Mutating a nanobody against an archaeal DUF59 domain-containing protein

Target, a DUF59 domain-containing protein from Archaea: MKPKKVLAVKRRLTRLIGTWKDPHTEQSLSETSQIQGLEVTETGKVNIAVVPERPHCPCCLFDLRDLRLKITQIKGVTSVEMIVTGVPAAERWTRVLNPQ

Starting nanobody and first template, numbered sequentially along the chain: EVQLVESGGGVVQPGGSLRLSCAASGFELDLNFNYWYRQAAGIERELIASIFGGGGIRYVKSVKGRFTISRDNSENTMYLQMNSLRAEDTGLYYCATRLFFFPPNPNPNHWGQGTLVTVSS

In silico complex, binder last:
């Protein structure tokens, strides 16, 4: 993928993140500390690391699942890995969000 | 080459105003997490404001209502409008950015050199 196309994917991704409302705070993900890492590779893979607003909340899990699905629909995105951090069950959240 | 250059610092009286600028080159401000930090003598740098994409803006309590962060994407420049300045606002002001990065890291990975703000009578 050419650098100009990677930049276009980054722009689409930042717009999505900037408007994605957390179900508990009414703030976008960009207005909180929930985004801990973000990458778009030259092959169109998106890596995103998030901290859920609440560590034991099913609605946070479903919201992140919906966000991941929305990212997969961005033009130029070939795959998405969503890593959960900062909560006790982070590995389980990550496994559930990224089905093989 | 990624560079951040701050300007607009100076000496002002309490109650005064300053507008700081952060000119970015080598990357797009509107694609990253962008920050203003400040550092008083003998103290660690502290985050005071942040802006991401075209949305999310956050301030620490000590500056909320007095400082305004903004960005001009056509000039690739970020601003900090500082009003109602107090002596405790004296310090070196840095702009910083957190570029697209992995593995996760909460800290900015690029910094300017700083611009000095002195609030004194």
């Amino acid at each position: 993928m050419k650098p100009k196309k990677v930049l276009a994917v980054k722009r689409r991704l930042t717009r999505l993140i900037g408007t994605w409302k957390d179900p508990h705070t009414e703030q976008s993900l960009s207005e909180t500390s929930q985004i801990q890492g973000l990458e778009v590779t030259e092959t169109g893979k998106v890596n995103i690391a998030v901290v859920p607003e609440r560590p034991h909340c099913p609605c946070c899990l479903f919201d992140l699942r919906d966000l991941r699905l929305k990212i997969t629909q961005i033009k130029g995105v070939t795959s998405v890995e969503m890593i959960v951090t900062g909560v006790p069950a982070a590995e389980r959240w990550t496994r559930v969000l990224n089905p093989q | 080459e990624v560079q951040l250059v701050e300007s607009g610092g100076g000496v002002v009286q309490p109650g005064g105003s300053l507008r700081l600028s952060c000119a970015a080159s080598g990357f797009e401000l509107d694609l990253n997490f962008n920050y203003w930090y400040r550092q008083a003598a003998g103290i660690e740098r502290e985050l005071i404001a942040s802006i991401f994409g075209g949305g999310g803006i956050r301030y620490v309590k000590s500056v909320k209502g007095r400082f305004t962060i903004s960005r001009d994407n056509s000039e690739n420049t970020m601003y900090l409008q500082m009003n109602s300045l107090r002596a405790e606002d004296t310090g070196l002001y840095y702009c910083a950015t957190r570029l697209f990065f992995f593995p996760p890291n909460p800290n900015p990975n690029h910094w300017g050199q700083g611009t000095l703000v002195t609030v004194s009578s």

All structures and outcomes here are model predictions, untested by experiment.

1. Does the D30Q, R58Y variant improve predicted binding to the target? Result: No, it is a regression. In the template, D30 in CDR1 forms a salt bridge with target R11, while R58 in CDR2 only grazes target E31 and S33. The variant cannot be placed reliably. Losing the charge that pairs with R11 is a plausible cost, though R58Y may contribute.

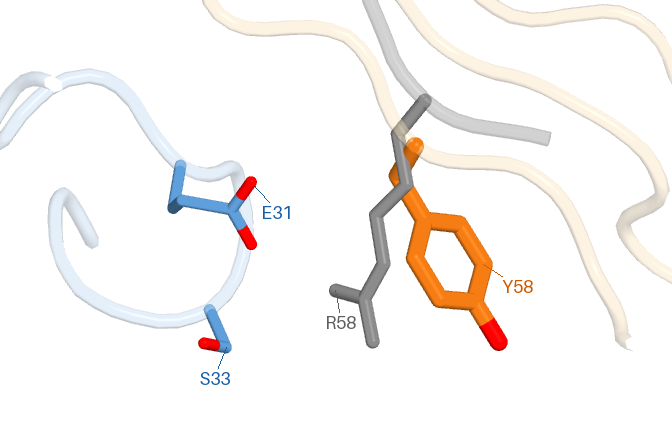
R58Y near target E31 and S33, with the old side chain gray, the new one orange and target residues blue. Throughout, dashed lines are the polar contacts of just the one model drawn; the description keeps to bonds found in a majority of the models.

2. Good or bad for predicted binding: E28V with F101N? Result: Bad. Binder E28 also pairs with target R11, which valine cannot do, and F101 in CDR3 makes a backbone hydrogen bond with target L38. With no dependable structure for the variant, the two effects remain unresolved.

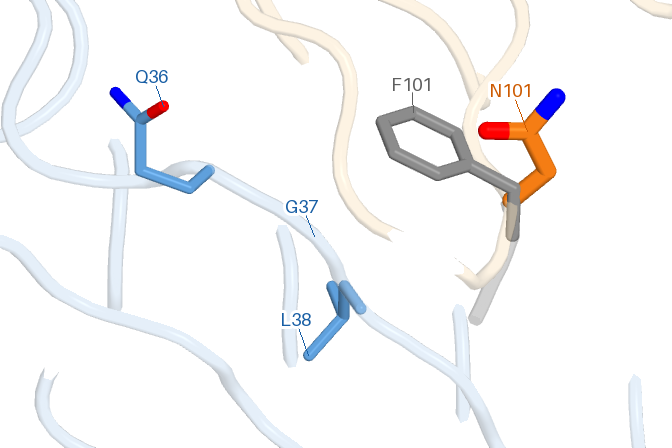
F101N beside target Q36, G37 and L38.

3. Do L31Y, G56Y and P104Y weaken or strengthen modelled binding? Result: They weaken it. Binder L31 rests against target L7, K10 and R11, the G56 backbone bonds to target S30, and P104 lies on target Q36 and A49. Three bulky tyrosines may crowd these sites, but the variant's placement is too uncertain to tell.

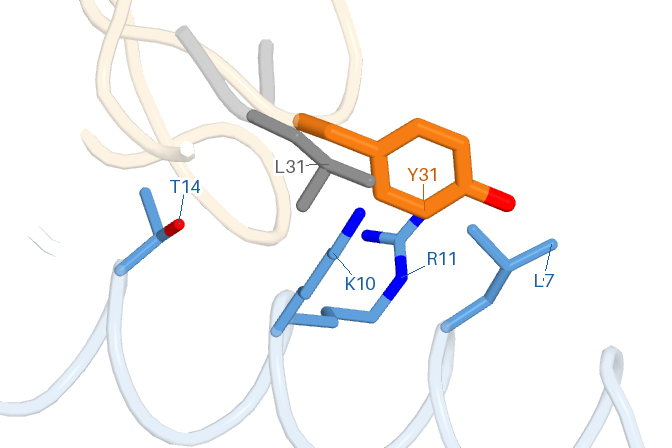
L31Y among target L7, K10, R11 and T14.

4. Is the G55Y, G56A, P104L variant expected to bind better? Result: No, worse. Binder G55 has no stable contact to lose, whereas G56 and P104 both meet the target. No trustworthy pose emerges. Replacing two flexible glycines and a rigid proline could reshape CDR2 and CDR3.

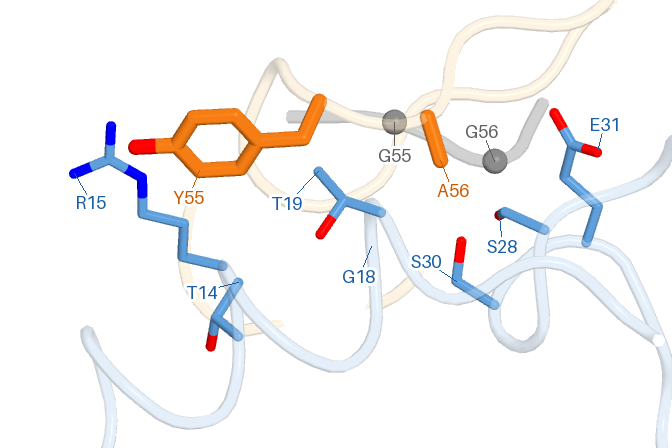
G56A and G55Y with target T14, R15, G18, T19, S28, S30 and E31.

5. Good or bad for computed binding: F101T? Result: Bad. Threonine could in principle keep the backbone bond from binder F101 to target L38, yet the variant finds no convincing position. The side chain therefore seems to matter too, perhaps by supporting the shape of CDR3.

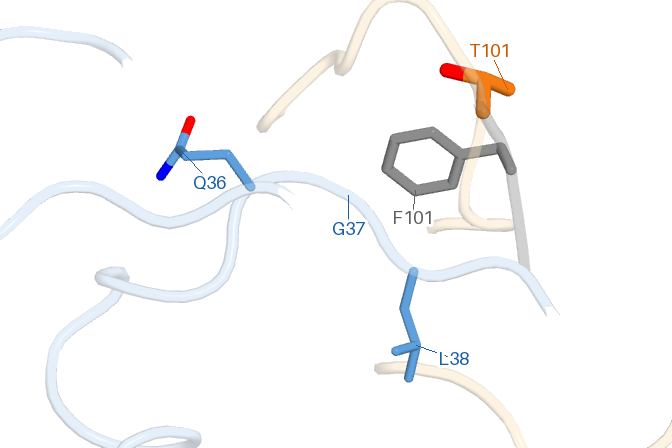
F101T beside target Q36, G37 and L38.

6. Does G54A weaken or strengthen predicted binding? Result: Neither; it holds steady. Neither glycine nor alanine at this CDR2 position makes a lasting target contact. The bond from binder G56 to target S30 disappears at no evident cost, and the starting design remains the template.

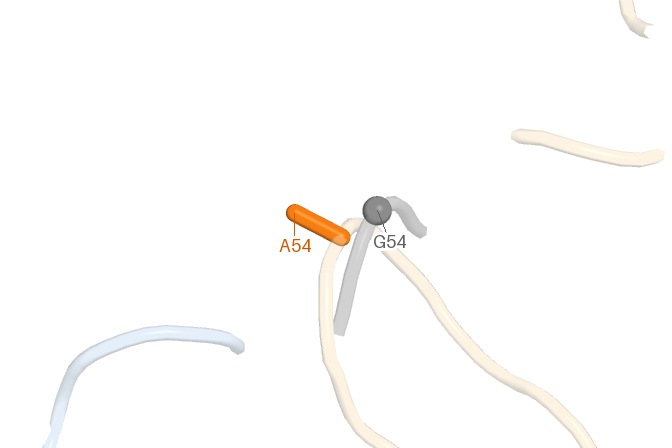
G54A, with no target residue near enough to be drawn.

7. Does the E28F, F33N, G53I variant improve modelled binding? Result: Yes, and it becomes the template. Binder F28 trades the salt bridge with target R11 for nonpolar contact with target L7. N33 replaces packing against target I35 with hydrogen bonds to the I35 and Q36 backbones. Where glycine made no stable contact, I53 reaches target T14, I35 and L38. The nanobody shifts: its F52 leaves target T14, I17 and S30 for Q34, and its R58 pairs with target E53. Burying more nonpolar surface may help, but no single mutation can be credited.

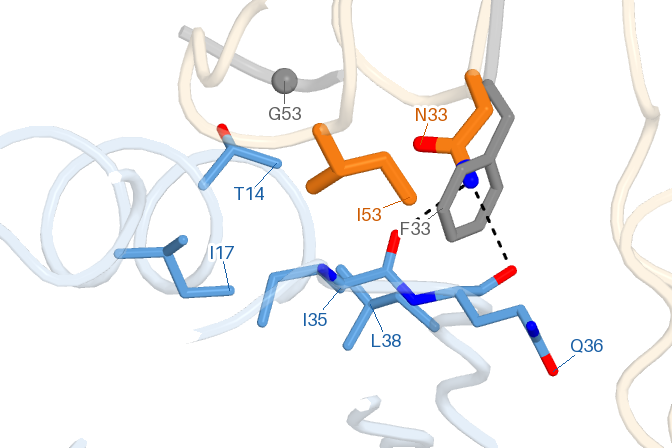
G53I and F33N with target T14, I17, I35, Q36 and L38, the old binder overlaid on the new pose.

8. Good or bad for predicted binding: N33I, P104I and N105D? Result: Very bad. Binder I33 touches target Q36, but its side chain cannot form asparagine's hydrogen bonds. In CDR3, I104 loses proline's contacts with target Q36 and A49, and D105 loses a marginal one with Q36. The pose moves, and these combined losses along the target's strands probably explain the drop.

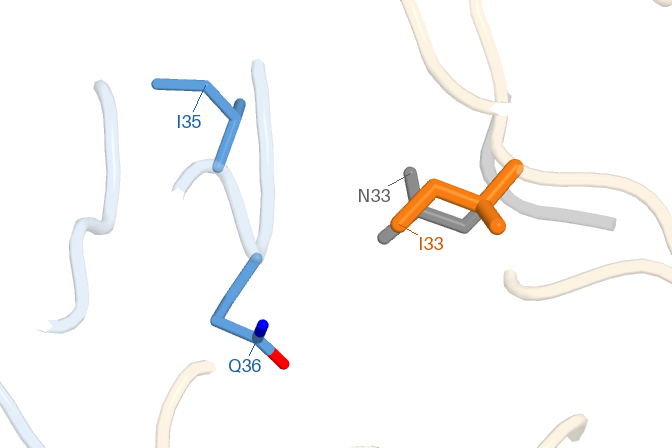
N33I beside target I35 and Q36.

9. Does G56I weaken or strengthen computed binding? Result: It strengthens it and joins the template. Glycine only brushes target S30, whereas isoleucine lies against target E31. The binder resettles, bringing its F52 onto target S30 and E31 and switching its N33 from the target's I35 and Q36 backbones to that of S30. The gain likely reflects both the added side chain and this rearrangement.

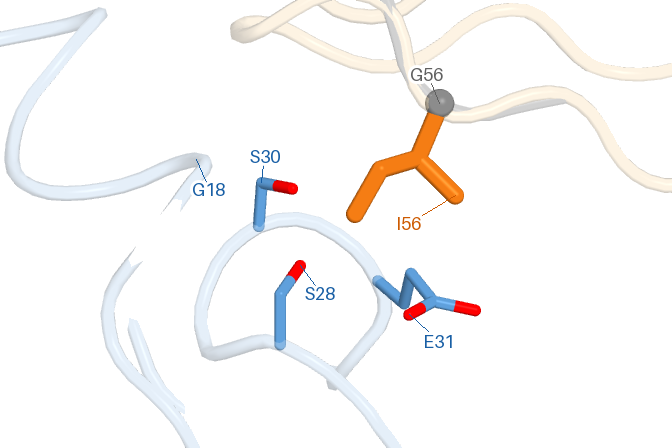
G56I with target G18, S28, S30 and E31, the old binder overlaid on the new pose.

10. Does the G54A, F100L, P103L variant improve predicted binding? Result: No; it is neither better nor worse, so the template stays. Binder A54 meets target G18, and L103 gains contacts with target G37, L38, E39 and N47. Binder L100 takes over the backbone bond to target L38 from F101, which now nestles against target K10, L13 and L38. However, binder F52 and I53 lose, respectively, packing and a backbone bond with target S30, possibly cancelling the gains.

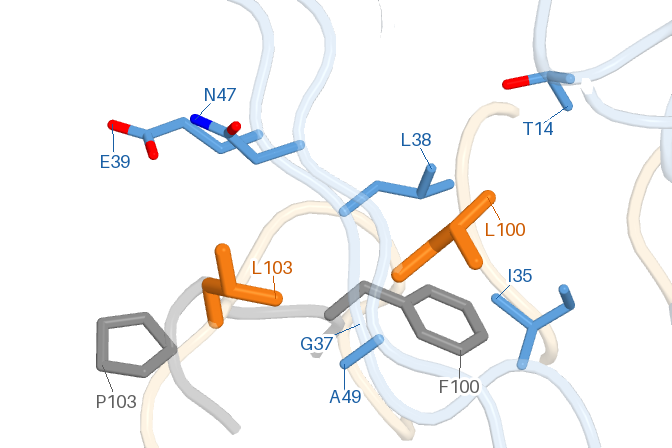
F100L and P103L with target T14, I35, G37, L38, E39, N47 and A49.

11. Good or bad for modelled binding: G54A, F102Q and N109L? Result: Bad. Binder F102 covers a broad strand surface, target G37, L38, E39, N47, I48, A49 and I83. Q102 gives this up for a backbone bond to target L38, while F101 loses its own. A54 again meets target G18, with the same losses at target S30 as in step 10, and L109 stays out of contact. The uncovered strand surface and the looser hold on S30 could both contribute.

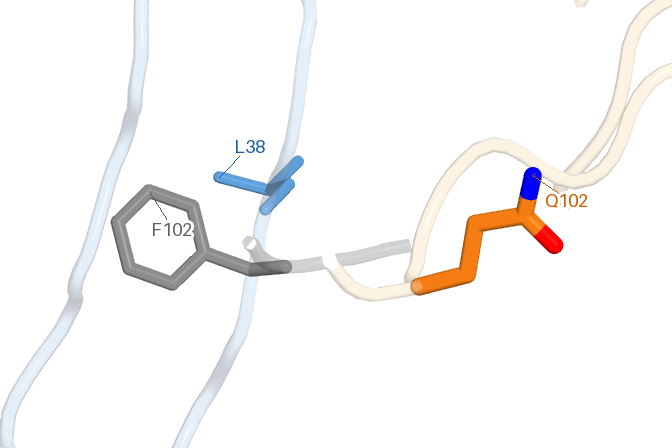
F102Q beside target L38, the old binder overlaid on the new pose.

12. Do F102Q and P103L weaken or strengthen predicted binding? Result: They strengthen it, and both enter the template. Binder Q102 and F100 now both form backbone bonds with target L38, replacing the one from F101, which settles against target K10 and L13. L103 covers target G37, E39 and N47, while P104 leaves target Q36 and A49. Unlike in step 11, leucine reclaims part of the vacated surface and binder G54 is untouched; either may explain the difference.

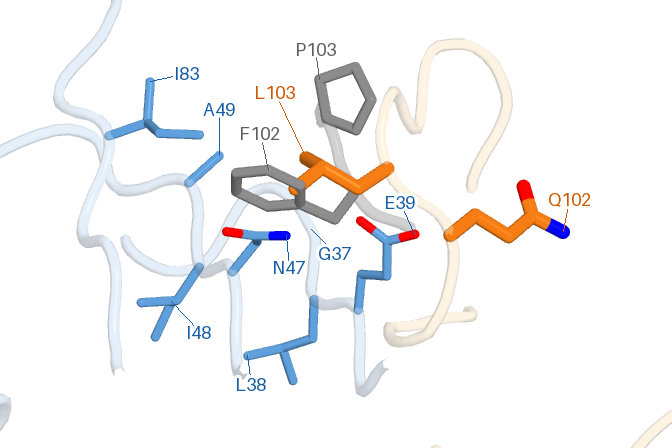
F102Q and P103L with target G37, L38, E39, N47, I48, A49 and I83, the old binder overlaid on the new pose.

13. Is the G54L variant expected to bind better? Result: No, it is a large regression. Binder G54 just skims target T14 and G18, and the variant has no reliable pose. Leucine may be too large for the gap beside this helix, or may distort a turn that favors glycine.

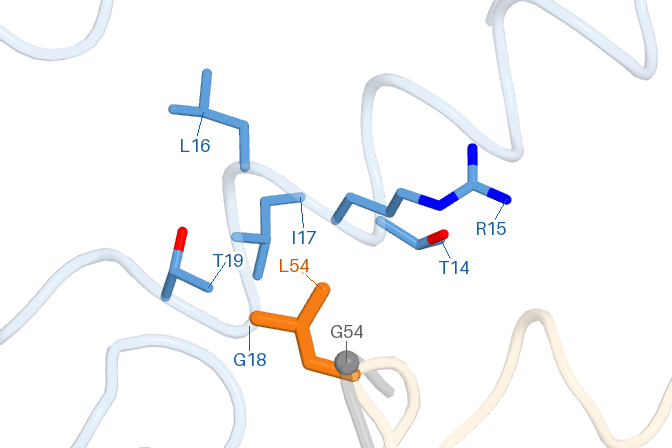
G54L overlaid on the template's pose, with target T14, R15, L16, I17, G18 and T19.

14. Good or bad for computed binding: F28I, I56T and R98N? Result: Bad. Binder I28 still touches target L7, but T56 scarcely reaches target E31, and the shorter N98 loses arginine's hydrogen bonds to the target's T32 and I35 backbones. Binder F100 moves from target I35 to S30 and L38, and F101 gains target V40, apparently without making up the loss.

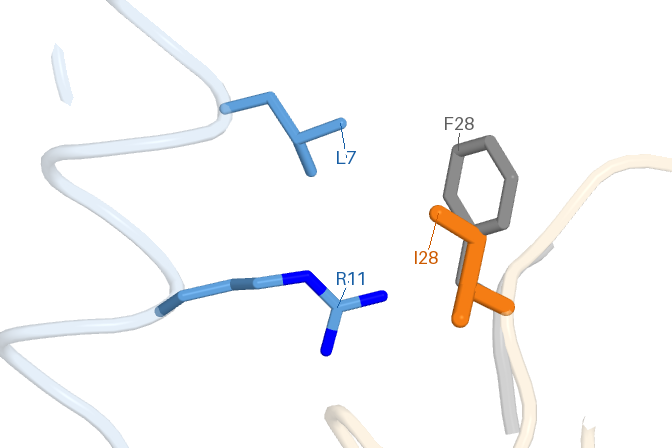
F28I beside target L7 and R11.

15. Do F28Q, N33S and F52H weaken or strengthen modelled binding? Result: They weaken it greatly. Binder Q28 loses target L7 and only grazes R11. H52 keeps target E31 but loses S30, while S33 preserves the hydrogen bond to the target's S30 backbone. Exchanging two phenylalanines for more polar residues seems the likeliest cause, although none of the mutations is isolated.

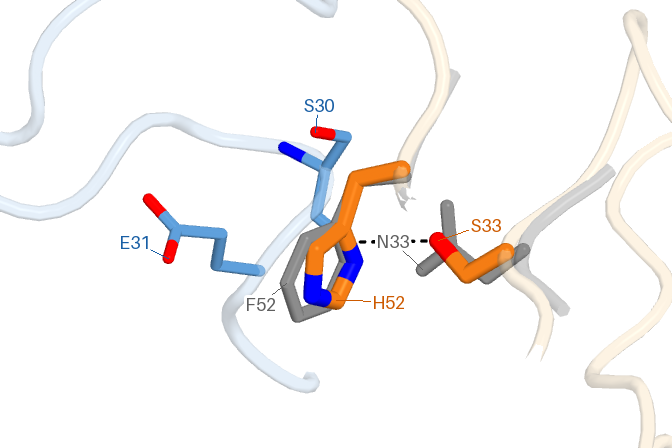
F52H and N33S beside target S30 and E31.

16. Does the G54S variant improve predicted binding? Result: No, it is much worse. Serine presses against target G18, and binder I53 loses its backbone bond to target S30, although F100 gains contact there. That bond also vanishes alongside G54A in steps 10 and 11, suggesting that in this pose even a small side chain displaces CDR2. Those variants fare less badly, so the lost bond may not explain the whole drop.

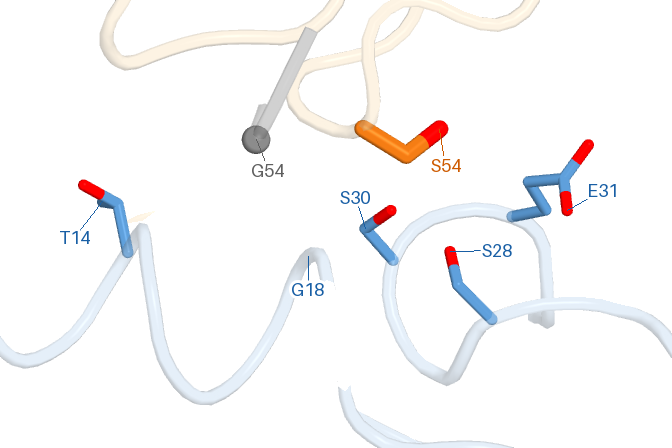
G54S with target T14, G18, S28, S30 and E31.

17. Good or bad for computed binding: I53F with R58H? Result: Very bad. Binder F53 keeps isoleucine's contacts with target T14, I17 and S30 and adds G18. H58, shorter than arginine and mostly uncharged, loses the salt bridge to target E31. That is the visible loss, though the larger ring at binder position 53 might also fit poorly.

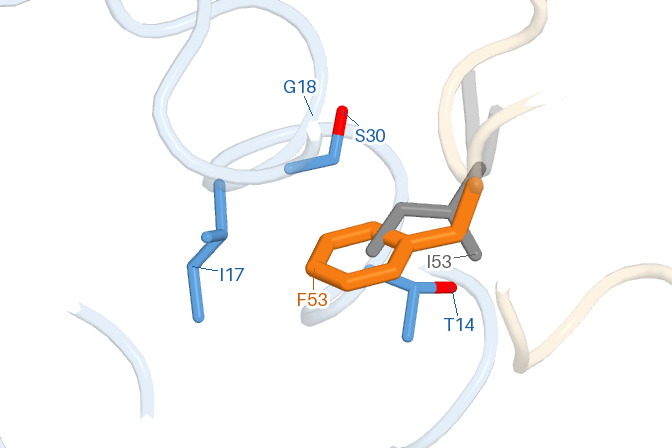
I53F among target T14, I17, G18 and S30.

18. Do F28D and L103P weaken or strengthen predicted binding? Result: They weaken it. Binder D28 exchanges packing against target L7 for a salt bridge with R11, and L31 loses target K10. P103 gives up target G37, E39 and N47 for a faint touch on Q36. The new charge pair apparently cannot offset the lost packing.

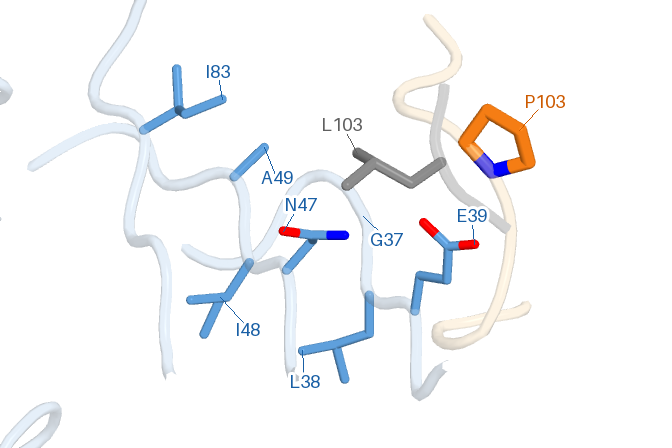
L103P with target G37, L38, E39, N47, I48, A49 and I83.

The best design is the template from step 12, carrying E28F, F33N, G53I, G56I, F102Q and P103L. It is predicted to bind far better than the start, and its interface is modelled with confidence.

Final nanobody: EVQLVESGGGVVQPGGSLRLSCAASGFFLDLNNNYWYRQAAGIERELIASIFIGGIIRYVKSVKGRFTISRDNSENTMYLQMNSLRAEDTGLYYCATRLFFQLPNPNPNHWGQGTLVTVSS

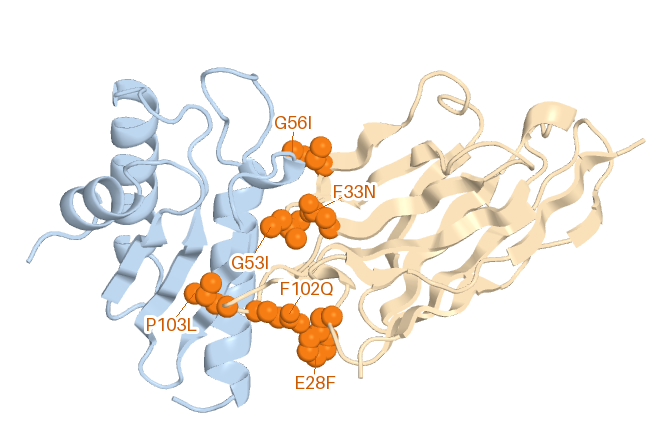
The whole final complex, with the target pale blue, the binder pale orange and side chains that differ from the start as orange spheres.

The predictions favor a binder that grips both the target's helices and its strand around L38. In CDR1, they favor nonpolar F28 against target L7, nonpolar L31 against target K10, R11 and T14, acidic D30 opposite target R11, and a hydrogen-bond donor at position 33 for the target's S30 backbone. In CDR2, hydrophobic F52, I53 and I56 cover target T14, I17, S30 and E31, with positively charged R58 pairing with E31.

In CDR3, the long R98 side chain reaches the target's T32 and I35 backbones, and N105 bonds to the backbone of target Q36. Binder F100 and Q102 bond backbone to backbone with target L38, while hydrophobic F101 and L103 cover the neighboring helix and strands. Q102 and L103 are favored as a pair.

The predictions argue most directly against replacing binder G54 with leucine or serine in the final pose. Combined mutations also caution against polar replacements for binder F28 and F52, removing the charges of D30, R58 or R98, and returning position 103 to proline.